# Side-chain preferences of a minibinder modelled against a dimethyladenosine transferase

A tryptophan on a helix, with two leucines and a loop phenylalanine nearby, marked the site studied on the target, a dimethyladenosine transferase from Actinomycetota. The site continued across further loops to strands carrying aromatic residues and lysines. The starting design was a helical minibinder of 64 residues. All structures were computed, and each mutation's effect was inferred from a model's rating of the interface, not measured.

Target sequence: MSSEKQISVSITVPFPRELIFSVLANPEVHTSFDGSGTVKDLVSGSILTDIGDVFKVKMQMWGFSYKIKNTVVEYEQDSLIAWSHMGKHRWRYKLSDTDTGTLITETFDWSYSVFPWLIELAGYPRSHPEQMKETLKRLVDYLEKL

Starting binder sequence: NKKIKRLLRYASIMFRYILRLIRKYIDNDDDDDDKEDDLNAILYYVPLFIMFLKYIRSEIKKAQ

The predicted pose of the binder on its target:
Amino acid sequence: MSSEKQISVSITVPFPRELIFSVLANPEVHTSFDGSGTVKDLVSGSILTDIGDVFKVKMQMWGFSYKIKNTVVEYEQDSLIAWSHMGKHRWRYKLSDTDTGTLITETFDWSYSVFPWLIELAGYPRSHPEQMKETLKRLVDYLEKL
Amino acid sequence: NKKIKRLLRYASIMFRYILRLIRKYIDNDDDDDDKEDDLNAILYYVPLFIMFLKYIRSEIKKAQ
Repeated sequence: MSSEKQISVSITVPFPRELIFSVLANPEVHTSFDGSGTVKDLVSGSILTDIGDVFKVKMQMWGFSYKIKNTVVEYEQDSLIAWSHMGKHRWRYKLSDTDTGTLITETFDWSYSVFPWLIELAGYPRSHPEQMKETLKRLVDYLEKL
Repeated sequence: NKKIKRLLRYASIMFRYILRLIRKYIDNDDDDDDKEDDLNAILYYVPLFIMFLKYIRSEIKKAQ
């Protein structure tokens, strides 16, 4: 497994890990902080509690809509959650305690991708950091309104 | 051209993967949740494959 096929953005927030994790583990709120503009609606899924849990979302891309099944592939309560879909790349959130709150690290990891060279050719590693920063901003905004 | 040969090999691998998705879709029961998931996997990969074929065509034209 090569770490060179991942990118991360981070932010420190004045919230406890347990609160942040409860938001990340709730698929109903993912559209509220998705920074890509491609996640439209939750189709199915409940609170995520372990590896293997699934949630389905409606996506819009290439001018049409389709449904994506996401499966939790990494899970440590209040510390780590990641999911993937048929493309096998992972979206991962890691939560670490700090003196002033929690460090949230969002990672896009394409080392597991079915075709990693296609991810790279499409330019996703170059375009994703801005989307990931936007996602973290929206997540913080959501947390402040709770 | 070594780059073109490599790209064509990748296209072959991707094409065979898509054929396996299509076969899996056809083999599933209509009332199975897996059938919808297989269809959506095809809808995910076919446009990416078309995009990749267009990229290869562009690279072949550059080598001419």

The binder's first helix lay against target Val114, Phe115, Trp117 and Leu118. Its second helix ran from target Lys56, Lys67 and Lys69, past Tyr66 and Met86, to Trp62 and Leu121. Each round introduced mutations into the incumbent, the best binder so far, and was judged against it.

## The lysine patch

Round 1 tested Asp33Glu in the second helix, where the aspartate had no stable contact with the target. Predicted affinity was essentially unchanged, and the starting design remained the incumbent. The longer glutamate reached target Lys56, but a salt bridge at the rim may have added little because water competes for both charges.

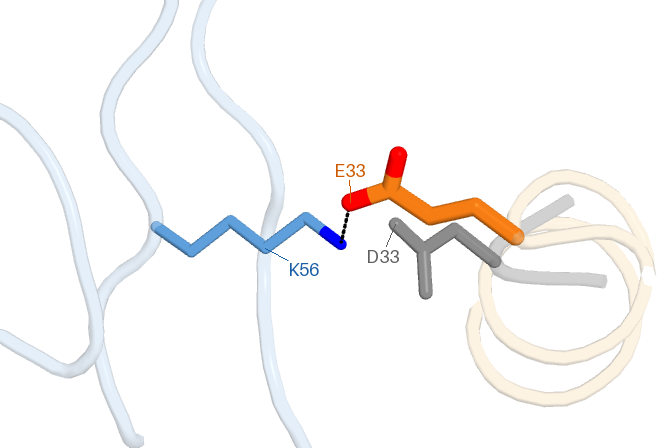
Binder Asp33Glu is shown with target Lys56, the old side chain in gray, the new one in orange and the target residue in blue. In every panel, a dashed line is a polar contact in that particular model; the text goes by what most predictions agree on, which may be fewer bonds.

## The hydrophobic face and its borders

In round 2, Tyr17Leu + Leu43Tyr + Tyr55Glu replaced residues that had rested against target Val114 and Phe115, against Tyr66, and against Leu121, respectively. The combination was predicted to weaken binding greatly and was discarded. The model could not place the variant reliably. Loss of aromatic packing on both helices was a possible cause, although the mutations were not separated here.

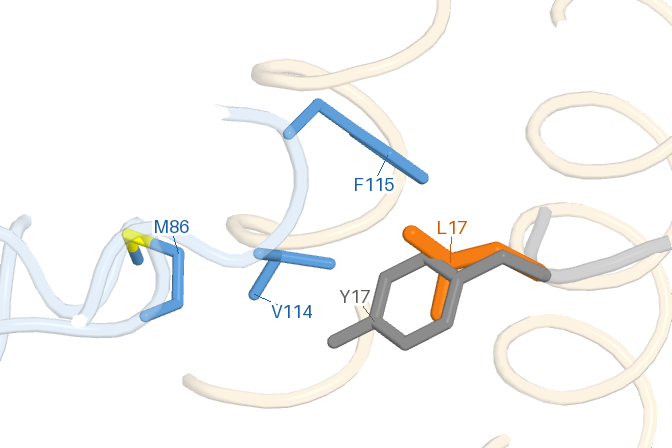
Tyr17Leu is shown near target Met86, Val114 and Phe115, with the variant superimposed on the earlier design's pose.

Round 3 combined Tyr17Ser + Ala41Ser + Tyr44Phe. Besides the tyrosine at target Val114 and Phe115, it changed an alanine touching target Met86 and a tyrosine spanning target Tyr66, His85, Met86 and Gly87. Predicted affinity was far lower, and the incumbent stood. No dependable pose emerged. The serines may have supplied too little nonpolar surface, but the missing hydroxyl at binder position 44 could also have mattered.

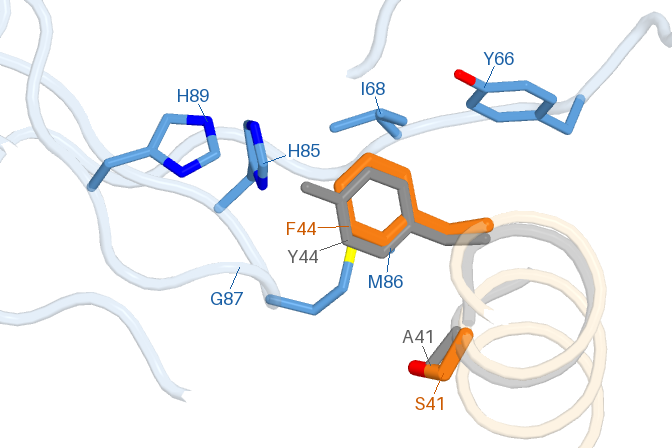
Tyr44Phe and Ala41Ser appear with target Tyr66, Ile68, His85, Met86, Gly87 and His89.

Round 4 introduced Asp30Gly + Asn40Asp + Met51Ala. In the binder, loop residue Asp30 had no lasting partner, Asn40 lay against target Lys67 and hydrogen-bonded to its backbone, and Met51 touched target Trp62. The variant was about equal by the score and was not adopted. Asp40 preserved the asparagine's interactions, while Ala51 no longer reached the target, suggesting that the methionine's contact was dispensable in this setting.

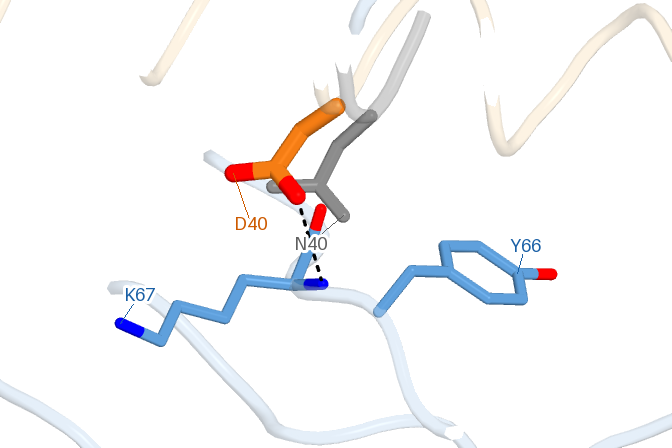
Asn40Asp is drawn beside target Tyr66 and Lys67.

Tyr10Val + Met14Leu + Glu36Arg followed in round 5. Binder Tyr10 had leaned on target Trp117, Met14 had nestled among target Phe115, Trp117 and Leu118, and Glu36 had formed a salt bridge with target Lys67. By the model, this variant was much less likely to bind, and it was dropped. Its placement was uncertain. Either poorer packing around the tryptophan or a positive charge facing a lysine could have been responsible.

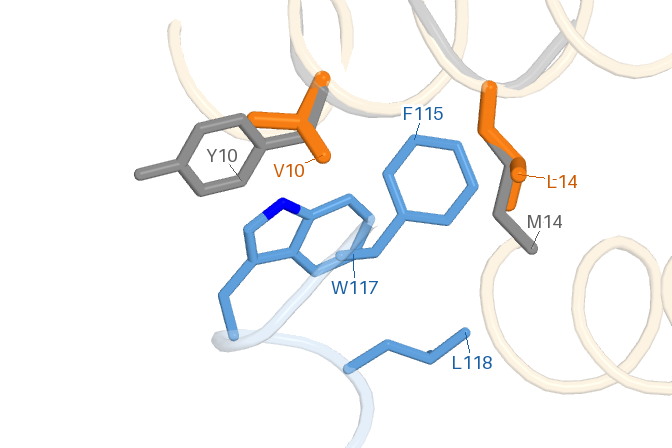
Met14Leu and Tyr10Val are shown with target Phe115, Trp117 and Leu118, the variant overlaid on the earlier design's pose.

Round 6 applied Met14Val + Tyr44His + Tyr45Ser. It altered the same methionine, the tyrosine between target Tyr66 and the Met86 loop, and binder Tyr45, which touched target Phe115 and hydrogen-bonded to the Met86 backbone. Predicted affinity decreased sharply, leaving the incumbent in place. The model found no reliable arrangement, plausibly because all the replacements shrank side chains central to the interface.

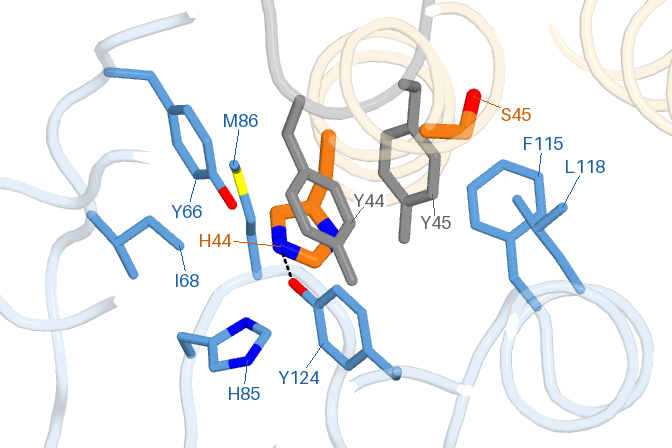
Tyr44His and Tyr45Ser appear among target Tyr66, Ile68, His85, Met86, Phe115, Leu118 and Tyr124.

Round 7 tested Ala41Leu alone, where the alanine's methyl group met target Met86. The mutation was predicted to weaken binding and was not kept. Without a trustworthy pose the reason remained tentative, but the helix may have passed too close to the target loop to accommodate leucine.

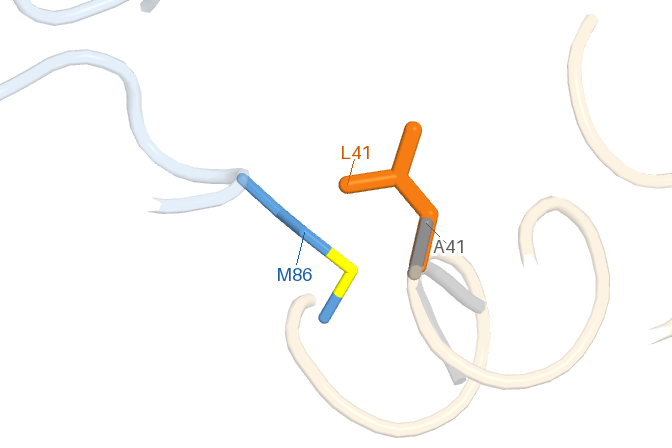
Ala41Leu is shown next to target Met86.

Round 8 isolated Tyr17Leu, replacing the ring that lay on target Val114 and Phe115. Predicted affinity was lower, and the starting design was retained. The pose was again unresolved. Hydrophobic character alone seemed insufficient here, perhaps because leucine lacks the reach and flat face of tyrosine. The larger decline in round 2 suggested that its other mutations had added a cost.

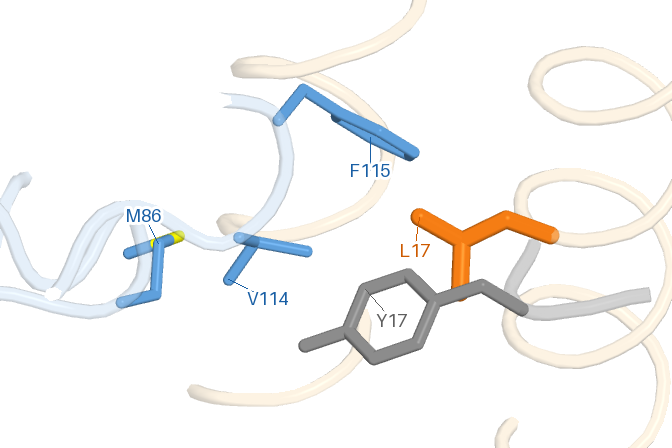
Tyr17Leu is drawn with target Met86, Val114 and Phe115.

In round 9, Tyr10Phe + Glu36Arg + Phe52Trp changed the tyrosine on target Trp117, the glutamate paired with target Lys67, and a phenylalanine contacting target Trp117, Leu118 and Leu121. The variant was far inferior by the score and was set aside. It could not be positioned with confidence. The charge reversal shared with round 5 was a suspect, though never tested alone, and the bulkier tryptophan may also have crowded the target helix.

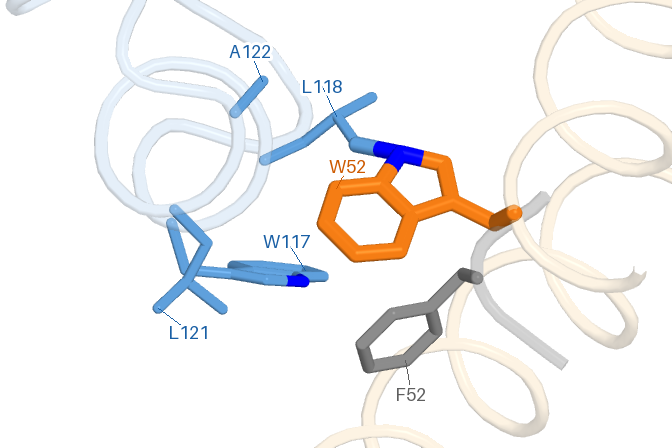
Phe52Trp is shown with target Trp117, Leu118, Leu121 and Ala122.

## Around target Phe115 and Trp117

Round 10 brought Asp31Glu + Tyr45Phe + Phe52Leu. The binder's loop aspartate had no regular target contact, its Tyr45 engaged target Phe115 and the Met86 backbone, and its Phe52 lay on target Trp117, Leu118 and Leu121. Predicted affinity stayed about level, so the incumbent was unchanged. Phe45 exchanged the hydrogen bond for packing against target Met86, Val114 and Phe115. Leu52 retained only target Trp117, and binder Leu48 left target Trp62. Neither the hydroxyl at 45 nor the ring at 52 appeared essential.

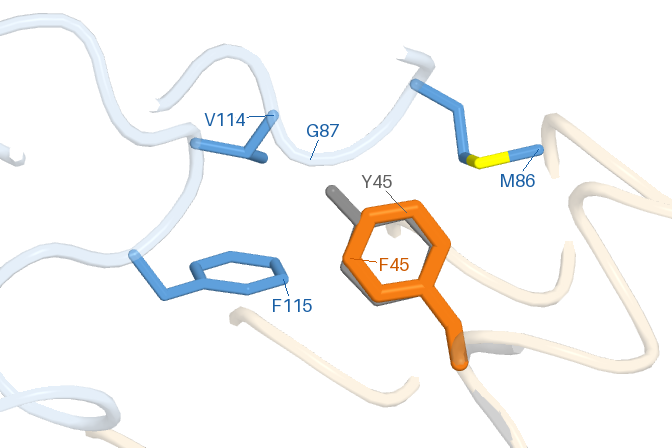
Tyr45Phe appears with target Met86, Gly87, Val114 and Phe115.

Round 11 made the single mutation Ile13Glu in the first helix, where isoleucine had only grazed target Phe115. It was predicted to strengthen binding, and the variant became the incumbent. Glu13 settled against target Phe115 and hydrogen-bonded to Trp117, while binder Leu48 and Tyr55 lost touch with target Trp62 and Leu121, respectively. Glutamate probably suited this spot because its methylene groups can lie against a ring while its carboxylate accepts a hydrogen bond.

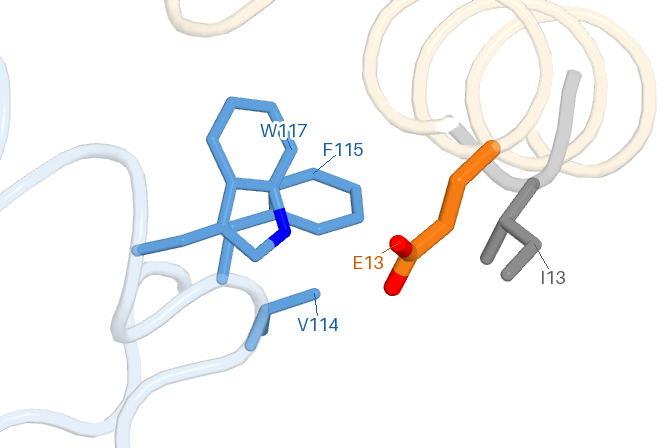
Ile13Glu is shown with target Val114, Phe115 and Trp117.

Round 12 added Tyr10Arg + Tyr45Phe + Leu48Gln. In the new incumbent, Tyr10 touched target Trp117 and Leu121, Tyr45 contacted target Val114 and Phe115 while hydrogen-bonding to the Met86 backbone, and Leu48 met target Leu118. Predicted affinity increased, and all three mutations were carried forward.

Binder Arg10 lay against target Trp117, Phe45 against target Met86, Val114 and Phe115, and Gln48 against target Trp62 and Leu118. Binder Pro47 and Tyr55 also regained contact with target Phe64 and Leu121, respectively. A cation–π interaction with the tryptophan or better seating of the second helix might have contributed, but no single mutation could be credited.

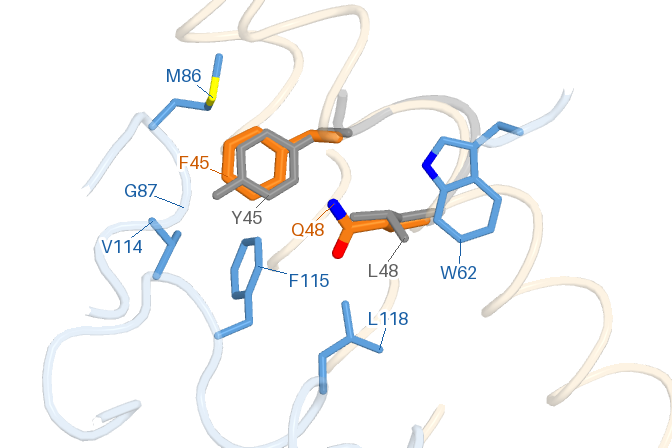
Tyr45Phe and Leu48Gln are drawn with target Trp62, Met86, Gly87, Val114, Phe115 and Leu118.

Round 13 tested Lys3Tyr + Leu43Lys + Phe45Trp. Binder Lys3 had no persistent contact, Leu43 rested on target Phe64 and Tyr66, and Phe45 sat among target Met86, Val114 and Phe115. The variant was superior by the score and took over as incumbent.

Trp45 contacted target Gly87, Val114 and Phe115, Lys43 kept only target Tyr66, and Tyr3 just brushed target Leu121. Binder Gln48 lost its contact with target Leu118. The larger indole may have filled the space between the target loops more fully, with the lysine's aliphatic stem standing in for leucine, although their contributions were not isolated.

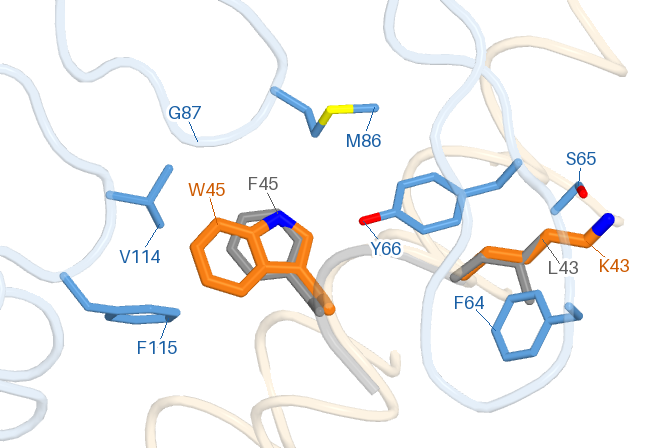
Phe45Trp and Leu43Lys appear with target Phe64, Ser65, Tyr66, Met86, Gly87, Val114 and Phe115.

In round 14, Arg10Tyr + Asp38Tyr + Trp45Tyr replaced the arginine on target Trp117, an aspartate without a steady partner, and the tryptophan on target Gly87, Val114 and Phe115. Predicted affinity decreased, and the round 13 design was kept.

Tyr10 touched target Trp117 and Leu121, Tyr38 remained unengaged, and Tyr45 met target Phe115 and recovered the hydrogen bond to the Met86 backbone. Binder Glu13 regained its hydrogen bond to target Trp117, absent in the incumbent, and Gln48 returned to target Leu118. However, binder Asp37, Tyr44 and Tyr55 parted from target Lys56, Gly87 and Leu121, respectively. The restored hydrogen bonds apparently did not offset the lost packing and salt bridge.

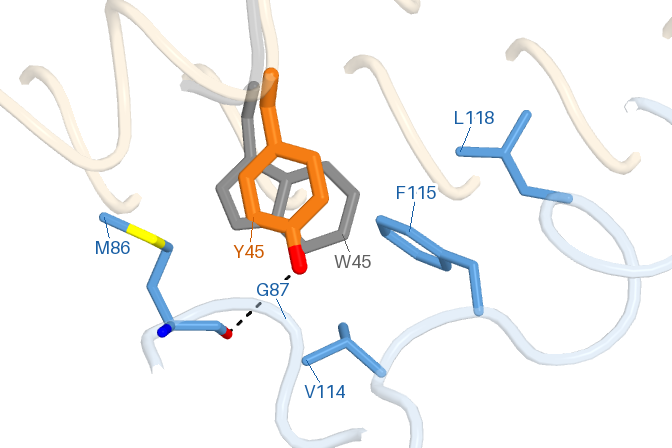
Trp45Tyr is shown with target Met86, Gly87, Val114, Phe115 and Leu118.

## From the target strands to the Trp117 helix

Round 15 introduced Asp37Gln + Asn40Met + Tyr55Val. Binder Asp37 had formed salt bridges with target Lys56 and Lys69, Asn40 had hydrogen-bonded to the target Lys67 backbone, and Tyr55 had touched target Leu121. The model rated the variant far less likely to bind, and it was rejected.

Gln37 scarcely reached target Lys69, Met40 lay along target Lys67, Ile68 and Lys69 without the hydrogen bond, and Val55 had no stable contact. Binder Glu36 gained a salt bridge to target Lys56, but Lys43 and Pro47 separated from target Tyr66 and Trp62, respectively. Nonpolar contact was probably a poor substitute for charge pairing and hydrogen bonding at these strands.

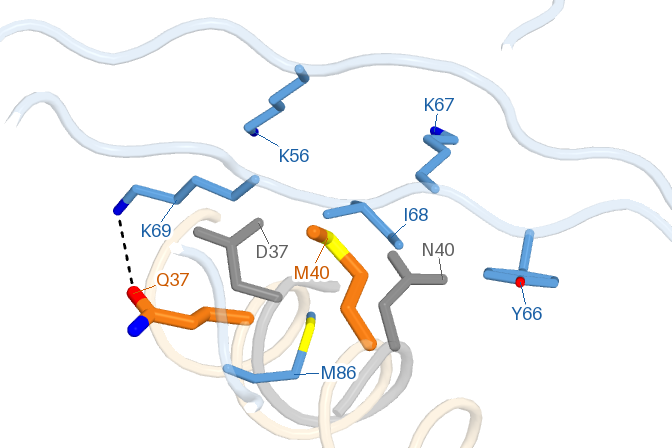
Asn40Met and Asp37Gln are drawn with target Lys56, Tyr66, Lys67, Ile68, Lys69 and Met86.

Trp45Ser + Pro47Val + Phe52Met came in round 16, changing the tryptophan between the target loops, the proline on target Trp62 and Phe64, and the phenylalanine on target Trp117 and Leu121. Predicted affinity was much lower, and the incumbent held. Val47 and Met52 kept their predecessors' partners, whereas Ser45 made no lasting contact and binder Met14 lost target Leu118. Removal of the indole was the most evident explanation, though the other replacements may also have fitted less well.

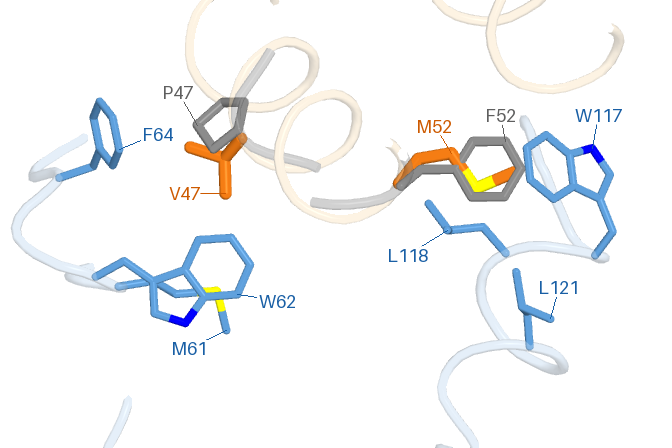
Pro47Val and Phe52Met appear with target Met61, Trp62, Phe64, Trp117, Leu118 and Leu121.

Round 17 combined Arg10Gln + Tyr17Gly + Asp37Asn, at positions touching target Trp117, target Val114 and Phe115, and target Lys56 and Lys69, respectively. These mutations were predicted to weaken binding severely and were not retained. Gln10 stayed on the tryptophan, but Gly17 lost its partners and Asn37 only skimmed target Lys56. New contacts from binder Tyr44, Trp45 and Phe52 to target Ile68, Met86 and Leu118, respectively, did not compensate. Together with rounds 8 and 15, this suggested roles for the ring at 17 and the charge at 37.

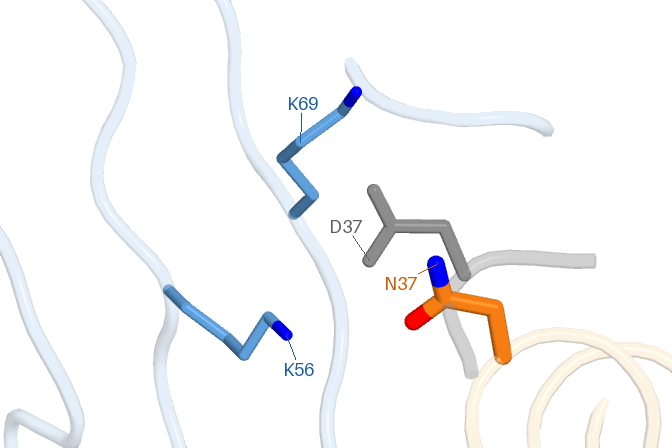
Asp37Asn is shown with target Lys56 and Lys69.

Round 18 tested Arg10Tyr + Asp30Gly + Phe52Leu. The arginine had lain on target Trp117, the loop aspartate had no consistent partner, and the phenylalanine had touched target Trp117 and Leu121. The variant was comparable by the score and did not displace the incumbent. Tyr10 and Leu52 both contacted target Trp117, binder Glu13 hydrogen-bonded to it again, and binder Gln48 regained target Leu118. These gains may have balanced the lost Leu121 contact, and arginine at 10 did not appear indispensable.

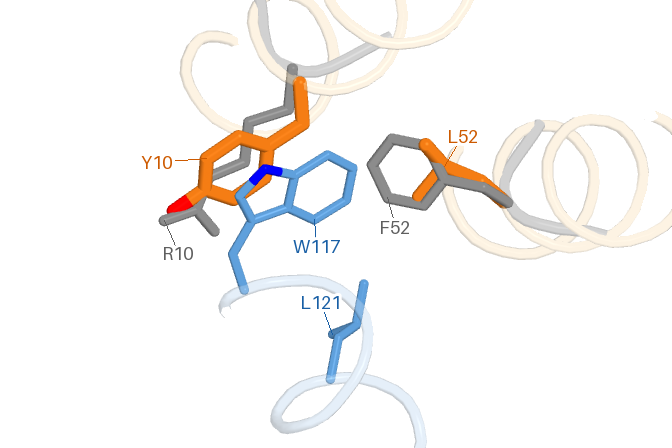
Phe52Leu and Arg10Tyr are drawn beside target Trp117 and Leu121.

In round 19, Arg10Leu + Lys43Met + Phe52Met replaced the arginine on target Trp117, the lysine on target Tyr66, and the phenylalanine on target Trp117 and Leu121. Predicted affinity decreased, and the mutations were discarded. Each new side chain kept the same partners, so the contacts did not explain the result.

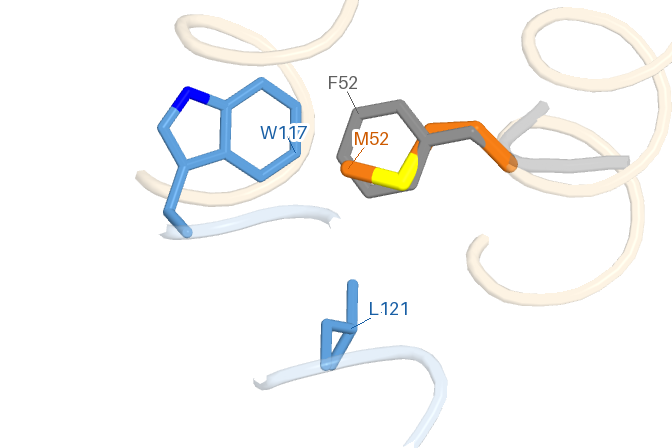
Phe52Met appears with target Trp117 and Leu121.

## The complete interface

The best design overall came from round 13 and differed from the start by Lys3Tyr + Tyr10Arg + Ile13Glu + Leu43Lys + Tyr45Trp + Leu48Gln. Its predicted affinity was far higher than that of the starting design, and its interface was modelled with confidence.

Final binder sequence: NKYIKRLLRRASEMFRYILRLIRKYIDNDDDDDDKEDDLNAIKYWVPQFIMFLKYIRSEIKKAQ

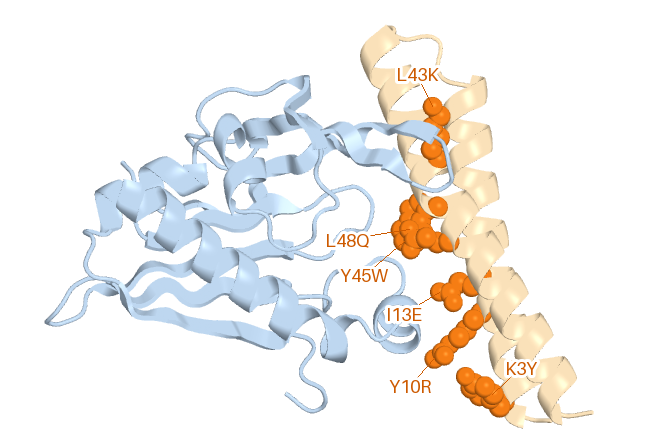
The whole final complex is shown with the target in pale blue, the binder in pale orange and the side chains that differ from the start as orange spheres.

The predictions favored a binder that covered the target's hydrophobic face and offered acidic residues to its lysines. On the first helix, they favored tyrosine at 17 against target Val114 and Phe115, and glutamate at 13, the only improvement isolated by a single mutation, although its hydrogen bond to target Trp117 came and went. Arginine or tyrosine served at 10. Binder Met14 and Tyr44 made broad contacts and seemed worth preserving, though they were changed only in combinations.

On the second helix, the predictions favored Glu36 and Asp37 facing the target lysines, a hydrogen-bonding asparagine or aspartate at 40, and a small alanine at 41. Position 45 suited an aromatic ring between the target loops, with tryptophan in the best design, and position 52 accepted phenylalanine or leucine against target Trp117. The model disfavored leucine at 17 or 41, as well as combinations that reversed the charge at 36, neutralized 37, reduced 45 to serine, or placed methionine or tryptophan at 52.